The target was an SDR family NAD(P)-dependent oxidoreductase from Actinomycetes.

Target sequence: MFGAVWVVQAALPYLREQRSGHIIQLSSAAGVIAMPLGGAYHASKWALEGLNEALAGEVAEFGVKVTIIEPGGFATRNGDNPDPLANGYMAKPDPAYDGLRQHLGAMAGRMPAGDPAAAAQALLKLVDSANPPVRVLFGKGFHPLIERAYADRLKTWADWQDLSIEAHGNLEAR

Starting binder: MKGIVPIIPINSIDDKNPNKLDFKFHIKIFNEKPTVKQLDDFLIEFIKKDKKFKKKSIELDQQ

Predicted structure:
């Protein structure tokens, strides 16, 4: 129960007492997959995903819901794409990564930016849901990428399962 | 049912050190179910702050 309670410390005691509520945490698609050259951003979003998933399990007995929103790239109100990678931003480019940086910048530039007004409508629908998910993607560009990433992770775990079992060993045989 | 929608970026810790990631807590509490305009305004604020955070994270990775 300890784990994620401190993260919502202003509201959580009230939500527990009233035995209702919906904690909506904004994360990112970058919290479920990682791309090169953005490690600190990904690490922070991955931590948010883990902490809020644990919180969901901790507060479920009180009737409190937790949903992690995972947006892709979204435009501002004037339609501009504020994503620094889509705009070619690099603070201190290391020449060893020039090819990779150029490739990732081009990929980011091709991703369609979402409309925040549409996201607000989707968020309202989520708030109205009787059985909301623990996590949900907002946007359309990342679903196939995430689907592939999870398939690759599952395949790797399956392919290397014999090694995983071997690594457990047998303490009774020692 | 009261519409409480606390949206908290749990990684906000310290905004006074220029060499550390600048995380902030964002809580919005509604006494009633939020309107779509309230949600739109909140999402725009998040988009802007998240992209600033992403930029700072890239800067940290390059140090």
């Amino acid at each position: 129960m300890f784990g994620a309670v401190w993260v919502v410390q202003a509201a959580l005691p009230y939500l527990r007492e009233q035995r209702s509520g919906h904690i909506i945490q904004l994360s990112s698609a970058a919290g479920v997959i990682a791309m090169p050259l953005g490690g600190a951003y990904h690490a922070s979003k991955w931590a948010l995903e883990g902490l809020n998933e644990a919180l969901a399990g901790e507060v479920a007995e009180f009737g409190v819901k937790v949903t992690i929103i995972e947006p892709g790239g979204f435009a501002t109100r004037n339609g501009d794409n504020p994503d620094p990678l889509a705009n070619g931003y690099m603070a201190k480019p290391d020449p060893a990564y020039d090819g990779l940086r150029q490739h990732l910048g081009a990929m980011a530039g091709r991703m369609p930016a979402g409309d925040p007004a549409a996201a607000a409508q989707a968020l309202l629908k989520l708030v109205d849901s009787a059985n909301p998910p623990v996590r949900v993607l907002f946007g359309k560009g990342f679903h196939p990428l995430i689907e592939r990433a999870y398939a690759d992770r599952l395949k790797t775990w399956a392919d290397w399962q014999d090694l995983s079992i071997e690594a457990h060993g047998n303490l009774e045989a020692r | 049912m009261k519409g409480i929608v606390p949206i908290i970026p749990i990684n906000s810790i310290d905004d006074k050190n220029p060499n550390k990631l600048d995380f902030k807590f964002h809580i919005k509490i509604f006494n009633e179910k939020p309107t779509v305009k309230q949600l739109d305004d909140f999402l725009i604020e998040f988009i802007k702050k998240d992209k600033k955070f992403k930029k700072k994270s890239i800067e940290l990775d390059q140090q």

All structures and outcomes here were computed rather than measured, with effects judged by comparing predicted interfaces.

The first mutant changed binder Phe46 to Asn and Lys54 to Gln, and its predicted effect on binding was neutral. Asn46 still touched target Leu26. Gln54 kept target Tyr41 but lost Pro84 and the salt bridge to Asp83, suggesting that this charge pair was dispensable. The starting design remained the template, meaning the best design so far.

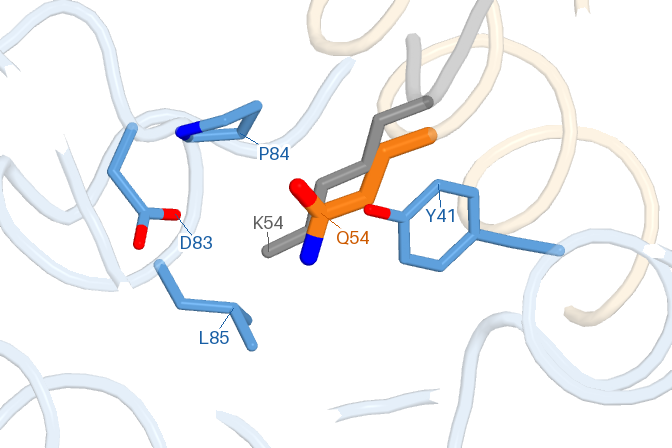
Lys54 to Gln near target Tyr41, Asp83 and Pro84, with the old side chain gray, the new one orange and target residues blue. Dashes in these pictures mark polar contacts in a single prediction; only those that persist from model to model count as bonds in the text.

Here's what Leu43 to Lys with Phe53 to Ile did: it lowered predicted affinity. The mutant could not be placed reliably. In the template's helix, Leu43 sat against target Leu26, Ala119, Ala120 and Leu123, and Phe53 against Tyr41 and Ser44. A charge in that first, greasy patch was a plausible cause.

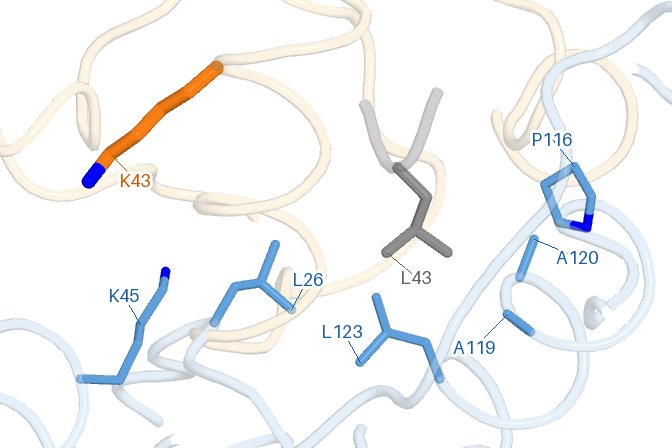
Leu43 to Lys, overlaid on the template pose, near target Leu26, Ala119, Ala120 and Leu123.

Relative to the template, Leu39 to Gly, Asp50 to Gly and Asp61 to Glu reduced predicted binding, leaving the pose uncertain. Leu39 had covered target Ala120, Leu123 and Leu124, Asp50 had bonded to Tyr41 and Lys45, and Asp61 to the backbone of Gly39 and Ala40. The glycines removed interacting side chains and may also have loosened the helix.

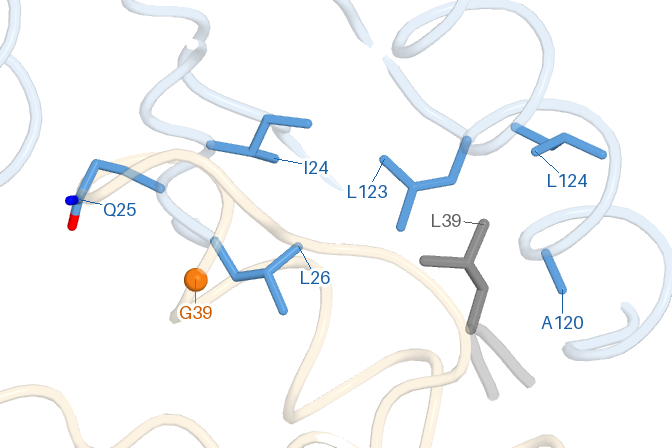
Leu39 to Gly, overlaid on the template pose, near target Ala120, Leu123 and Leu124.

The takeaway for Leu39 to Gln, Phe46 to Leu and Gln62 to Glu was that modelled binding deteriorated. Again no dependable pose emerged. Gln62 had only grazed the target and position 46 had tolerated Asn, so I would suspect the polar amide replacing Leu39 among hydrophobic neighbors.

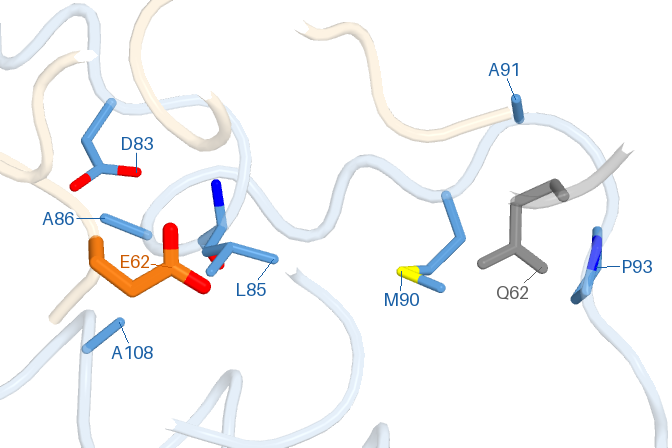
Gln62 to Glu, overlaid on the template pose, near target Met90, Ala91 and Pro93.

For Leu39 to Tyr with Asp50 to Trp, the predicted effect was unfavorable, with no trustworthy placement. Tyr may have been too bulky for the leucine's site, and Trp could not reproduce the salt bridge to target Lys45. Smaller, polar and larger replacements for Leu39 had now all fared badly, though never alone.

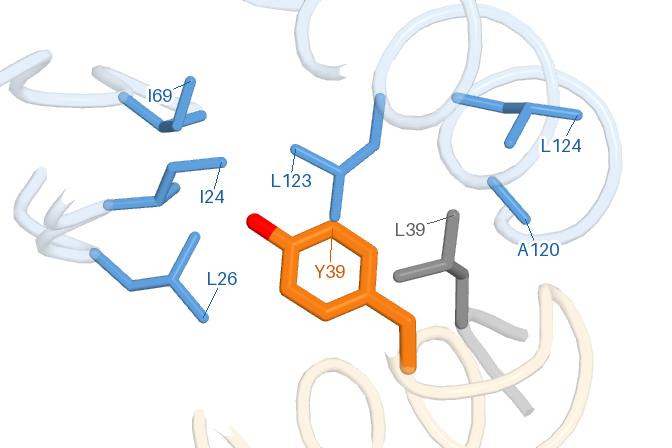
Leu39 to Tyr, overlaid on the template pose, near target Ala120, Leu123 and Leu124.

Changing Pro6 to Leu and Pro9 to Glu in the binder's first strand raised predicted affinity. Position 6 shifted from target Ile23 to Ile24, while position 9 went from brushing Gln25 to contacting Leu48. Proline lacks a backbone NH, so replacing both probably made a better strand for pairing with the target. This became the template.

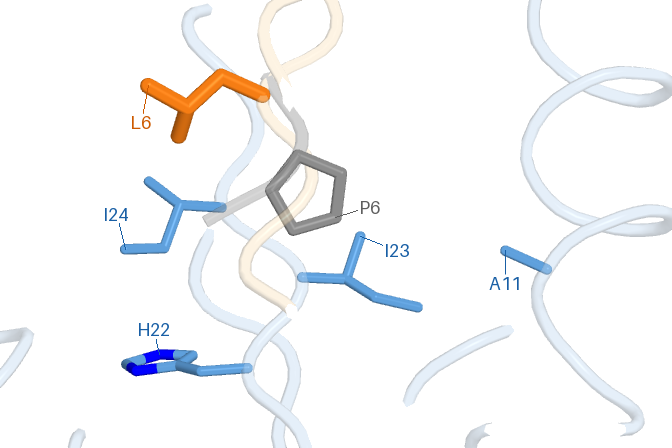
Pro6 to Leu near target His22, Ile23 and Ile24.

The mutant with Met1 to Gln, Asp40 to Ser and Lys54 to Leu did essentially nothing to predicted binding. Position 1 had hardly been engaged, and Leu54 kept target Tyr41 while giving up Asp83. Binder positions 40 and 41 both lost their salt bridges to target Arg77, which therefore looked nonessential. The template was kept.

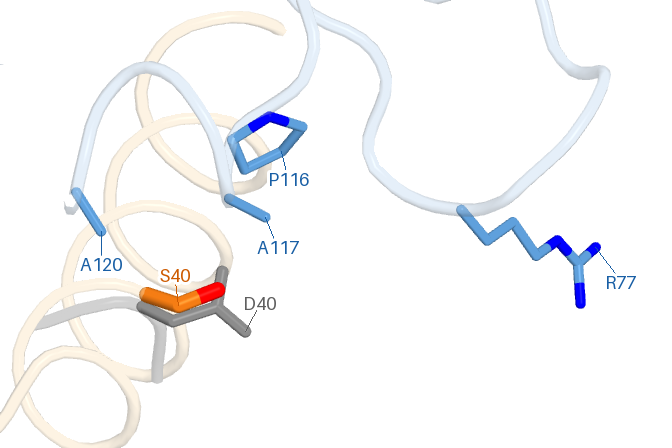
Asp40 to Ser near target Arg77, Pro116, Ala117 and Ala120.

With Leu6 to Met, Lys54 to Ser and Gln62 to Trp, computed binding deteriorated. Met6 made backbone hydrogen bonds with target His22 and Ile24, and Ser54 retained Tyr41 without the Asp83 bridge. Trp62, however, lost the glutamine's contact with target Tyr97 and hydrogen bond to Arg101, which may have outweighed any gain on the strand.

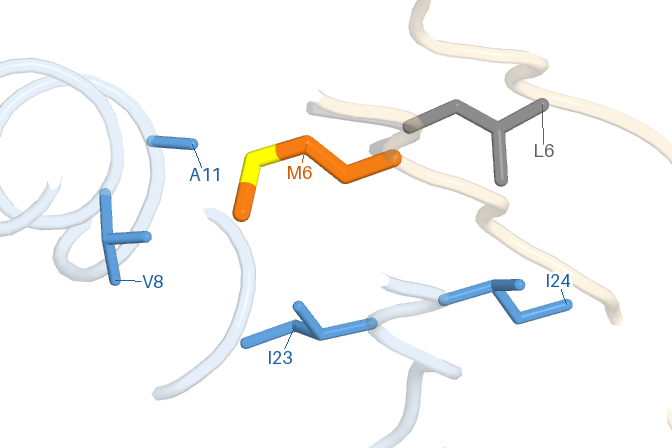
Leu6 to Met near target Val8, Ala11, Ile23 and Ile24.

Asp40 to Asn plus Phe46 to Leu came out unfavorable in the prediction. Leu46 still met target Leu26, while Asn40 traded Arg77 for Ala117. Binder Asp41 also lost Arg77, and Val36 and Ile44 lost target Ala120 and Thr76. Since the Ser40 mutant had shed the same salt bridges harmlessly, looser helix packing seemed the likelier explanation.

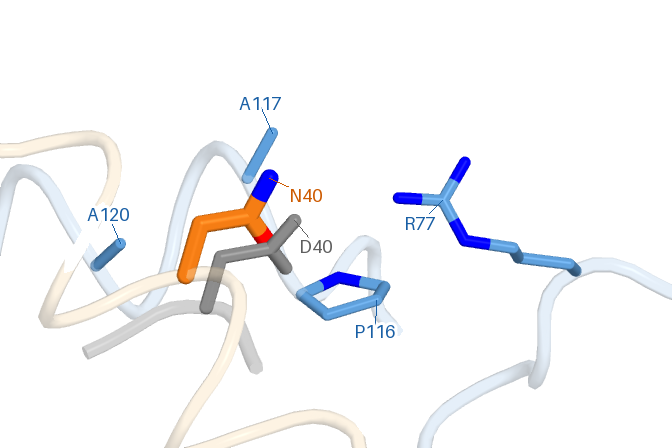
Asp40 to Asn near target Arg77 and Ala117.

Here's what Gly3 to His, Phe23 to Tyr and Phe53 to Glu did: they left predicted affinity about the same. His3 lost a backbone bond to target His22, Tyr23 only skimmed Met1 and Ser44, and Glu53 kept Tyr41 but not Ser44. New hydrogen bonds from binder Ile8 to target Gln25 and binder Glu59 to target Tyr89 may have compensated. None of these substitutions was retained.

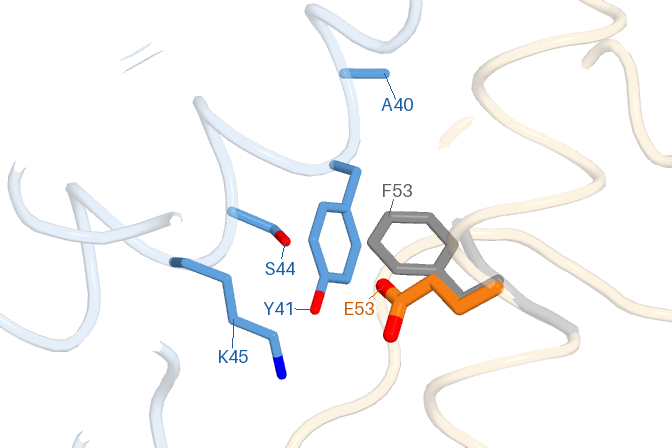
Phe53 to Glu near target Tyr41, Ser44 and Lys45.

Compared with the template, Leu21 to Arg, Phe23 to Trp and Lys55 to Arg made little difference to modelled binding. Position 21 stayed marginal, Trp23 added target Ser44 to its Met1 contact, and Arg55 lay against Pro84 as the lysine had. These sites appeared permissive, and the template stood.

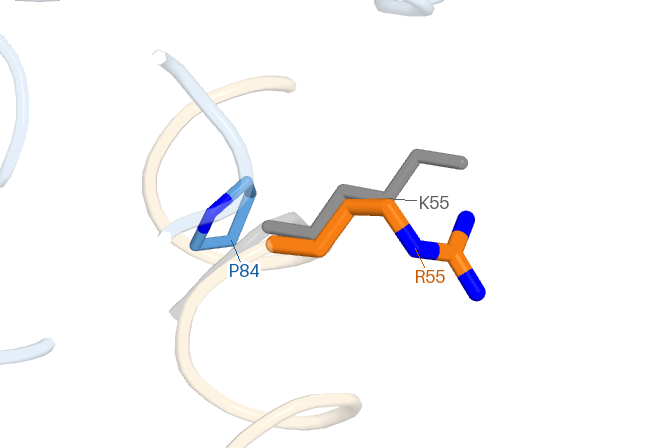
Lys55 to Arg beside target Pro84.

For Val5 to Met, Pro34 to Ala and Gln63 to Trp, predicted binding held steady, so the template stayed. Met5 exchanged backbone bonds to target His22 and Ile24 for side-chain contact with Ile24, Leu123 and Val127. Ala34 lost target Val127, binder Lys33 lost its bridge to target Asp128, and position 63 remained peripheral. Gains and losses may have cancelled.

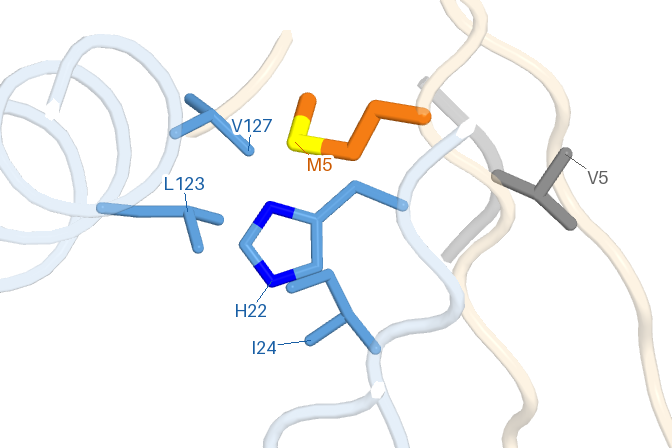
Val5 to Met, with the old binder overlaid on the new pose, near target Ile24, Leu123 and Val127.

The predicted effect of Gly3 to His, Lys51 to Leu and Ile58 to Tyr was neutral too, and they were dropped. His3 again lost target His22. Leu51 gave up a hydrogen bond to the Asn81 backbone but reached Pro84 as well as Pro82, a reasonable setting for a nonpolar chain. Tyr58 kept target Leu85 and swapped Leu37 and Met90 for Gly38.

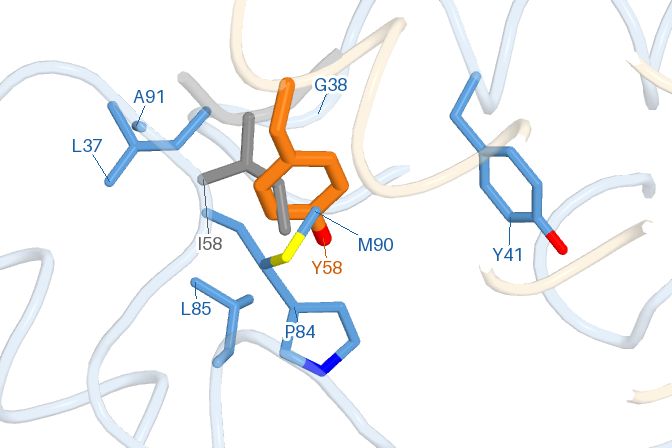
Ile58 to Tyr near target Leu37, Gly38, Leu85 and Met90.

Ile4 to Pro, Asn11 to Leu and Ile27 to Ser together raised predicted affinity. Position 4 left target Val127 and made a backbone hydrogen bond to Gln18. Leu11 replaced a hydrogen bond to target Ser44 with packing against Ser44 and Leu48, and Ser27 kept Val7. Binder Leu6 gained target His22 and Val127, and binder Ile7 paired with the His22 backbone, suggesting a better seated strand. This mutant became the template.

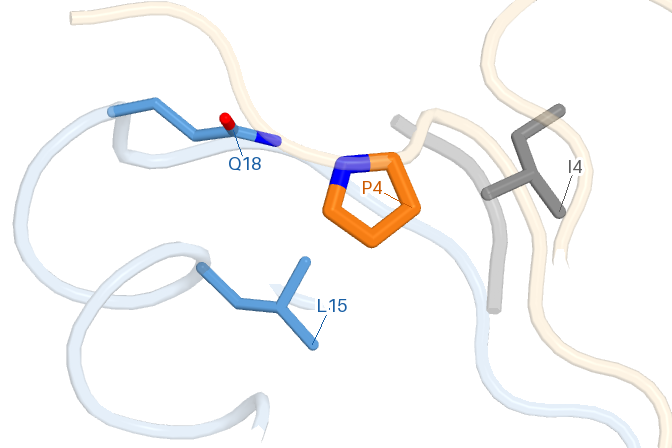
Ile4 to Pro, with the old binder overlaid on the new pose, near target Leu15 and Gln18.

Against that template, Ile10 to Phe, Asp40 to Glu and Lys54 to Leu improved predicted binding, and all were carried forward. Phe10 offered target Leu26 a larger hydrophobic surface. Glu40 lost the Arg77 bridge but lay against Ala117 and Ala120, and Leu54 kept Tyr41 and Pro84 without Asp83. Binder Ser57 also gained a hydrogen bond to the target's Gly38 backbone. Leu54 had appeared in a neutral mutant earlier, so no single substitution could be credited.

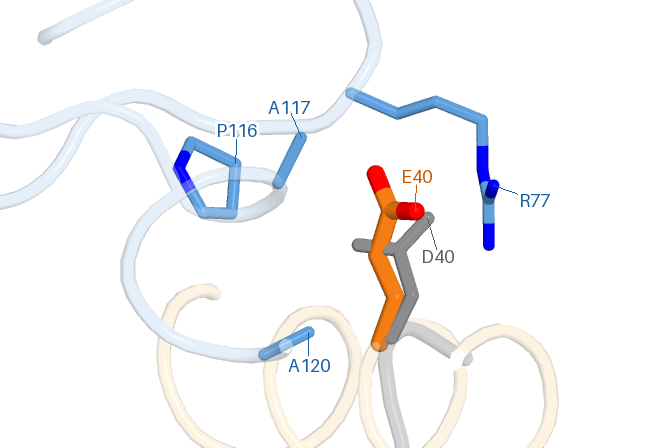
Asp40 to Glu near target Arg77, Ala117 and Ala120.

The takeaway for Ile44 to Tyr, Lys48 to Tyr and Ser57 to Tyr was weaker predicted binding. Tyr44 kept target Thr76, Arg77 and Pro116, but Tyr48 lost Thr76. Tyr57 still touched target Tyr41 yet forfeited the serine's hydrogen bonds to the backbone of Gly38, Ala40 and Tyr41, and binder Asp61 lost its bond to Gly38. The ring was probably too large for that site.

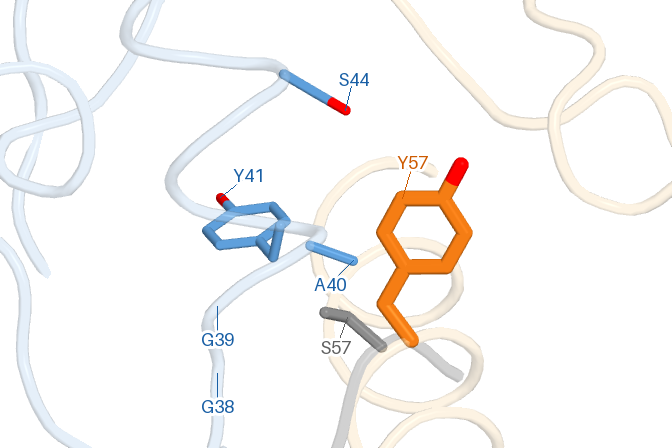
Ser57 to Tyr near target Gly38, Ala40 and Tyr41.

The best design overall therefore carried Pro4, Leu6, Glu9, Phe10, Leu11, Ser27, Glu40 and Leu54. It was predicted to bind far better than the start, with a confidently modelled interface.

Final binder: MKGPVLIIEFLSIDDKNPNKLDFKFHSKIFNEKPTVKQLEDFLIEFIKKDKKFLKKSIELDQQ

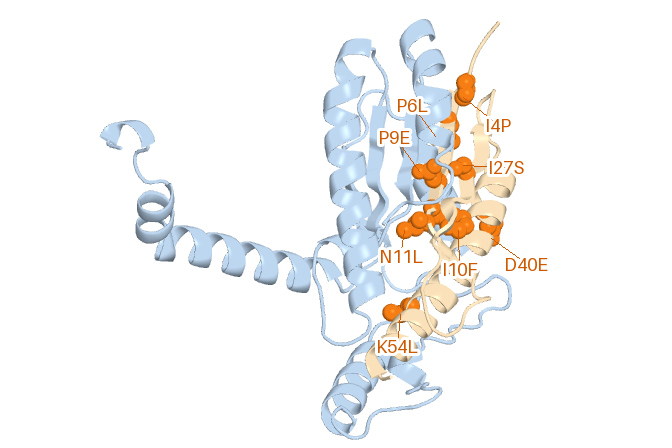
The final complex, with the target pale blue, the binder pale orange and side chains that differ from the start as orange spheres.

For this target, the predictions favored a proline-free binder strand across positions 5 to 11, pairing with the backbone of target His22 to Leu26. Hydrophobic side chains suited binder positions 6, 8, 10 and 11, facing target Ile24, Leu26, Leu48 and Val127. On the helix, they favored leucines at 39 and 43 against the patch around target Leu123, Asp50 for target Tyr41 and Lys45, and a small hydrogen-bonding residue at 57, with Asp61 nearby, for the backbone around target Gly38.

Salt bridges to target Arg77 and Asp83 looked optional, and binder positions 3, 21, 23 and 55 were tolerant. The substitutions to avoid appeared to be a charge at 43, a change of size or polarity at 39, loss of the acid at 50, and bulky aromatics at 57 or 62, although each was only tested alongside other changes.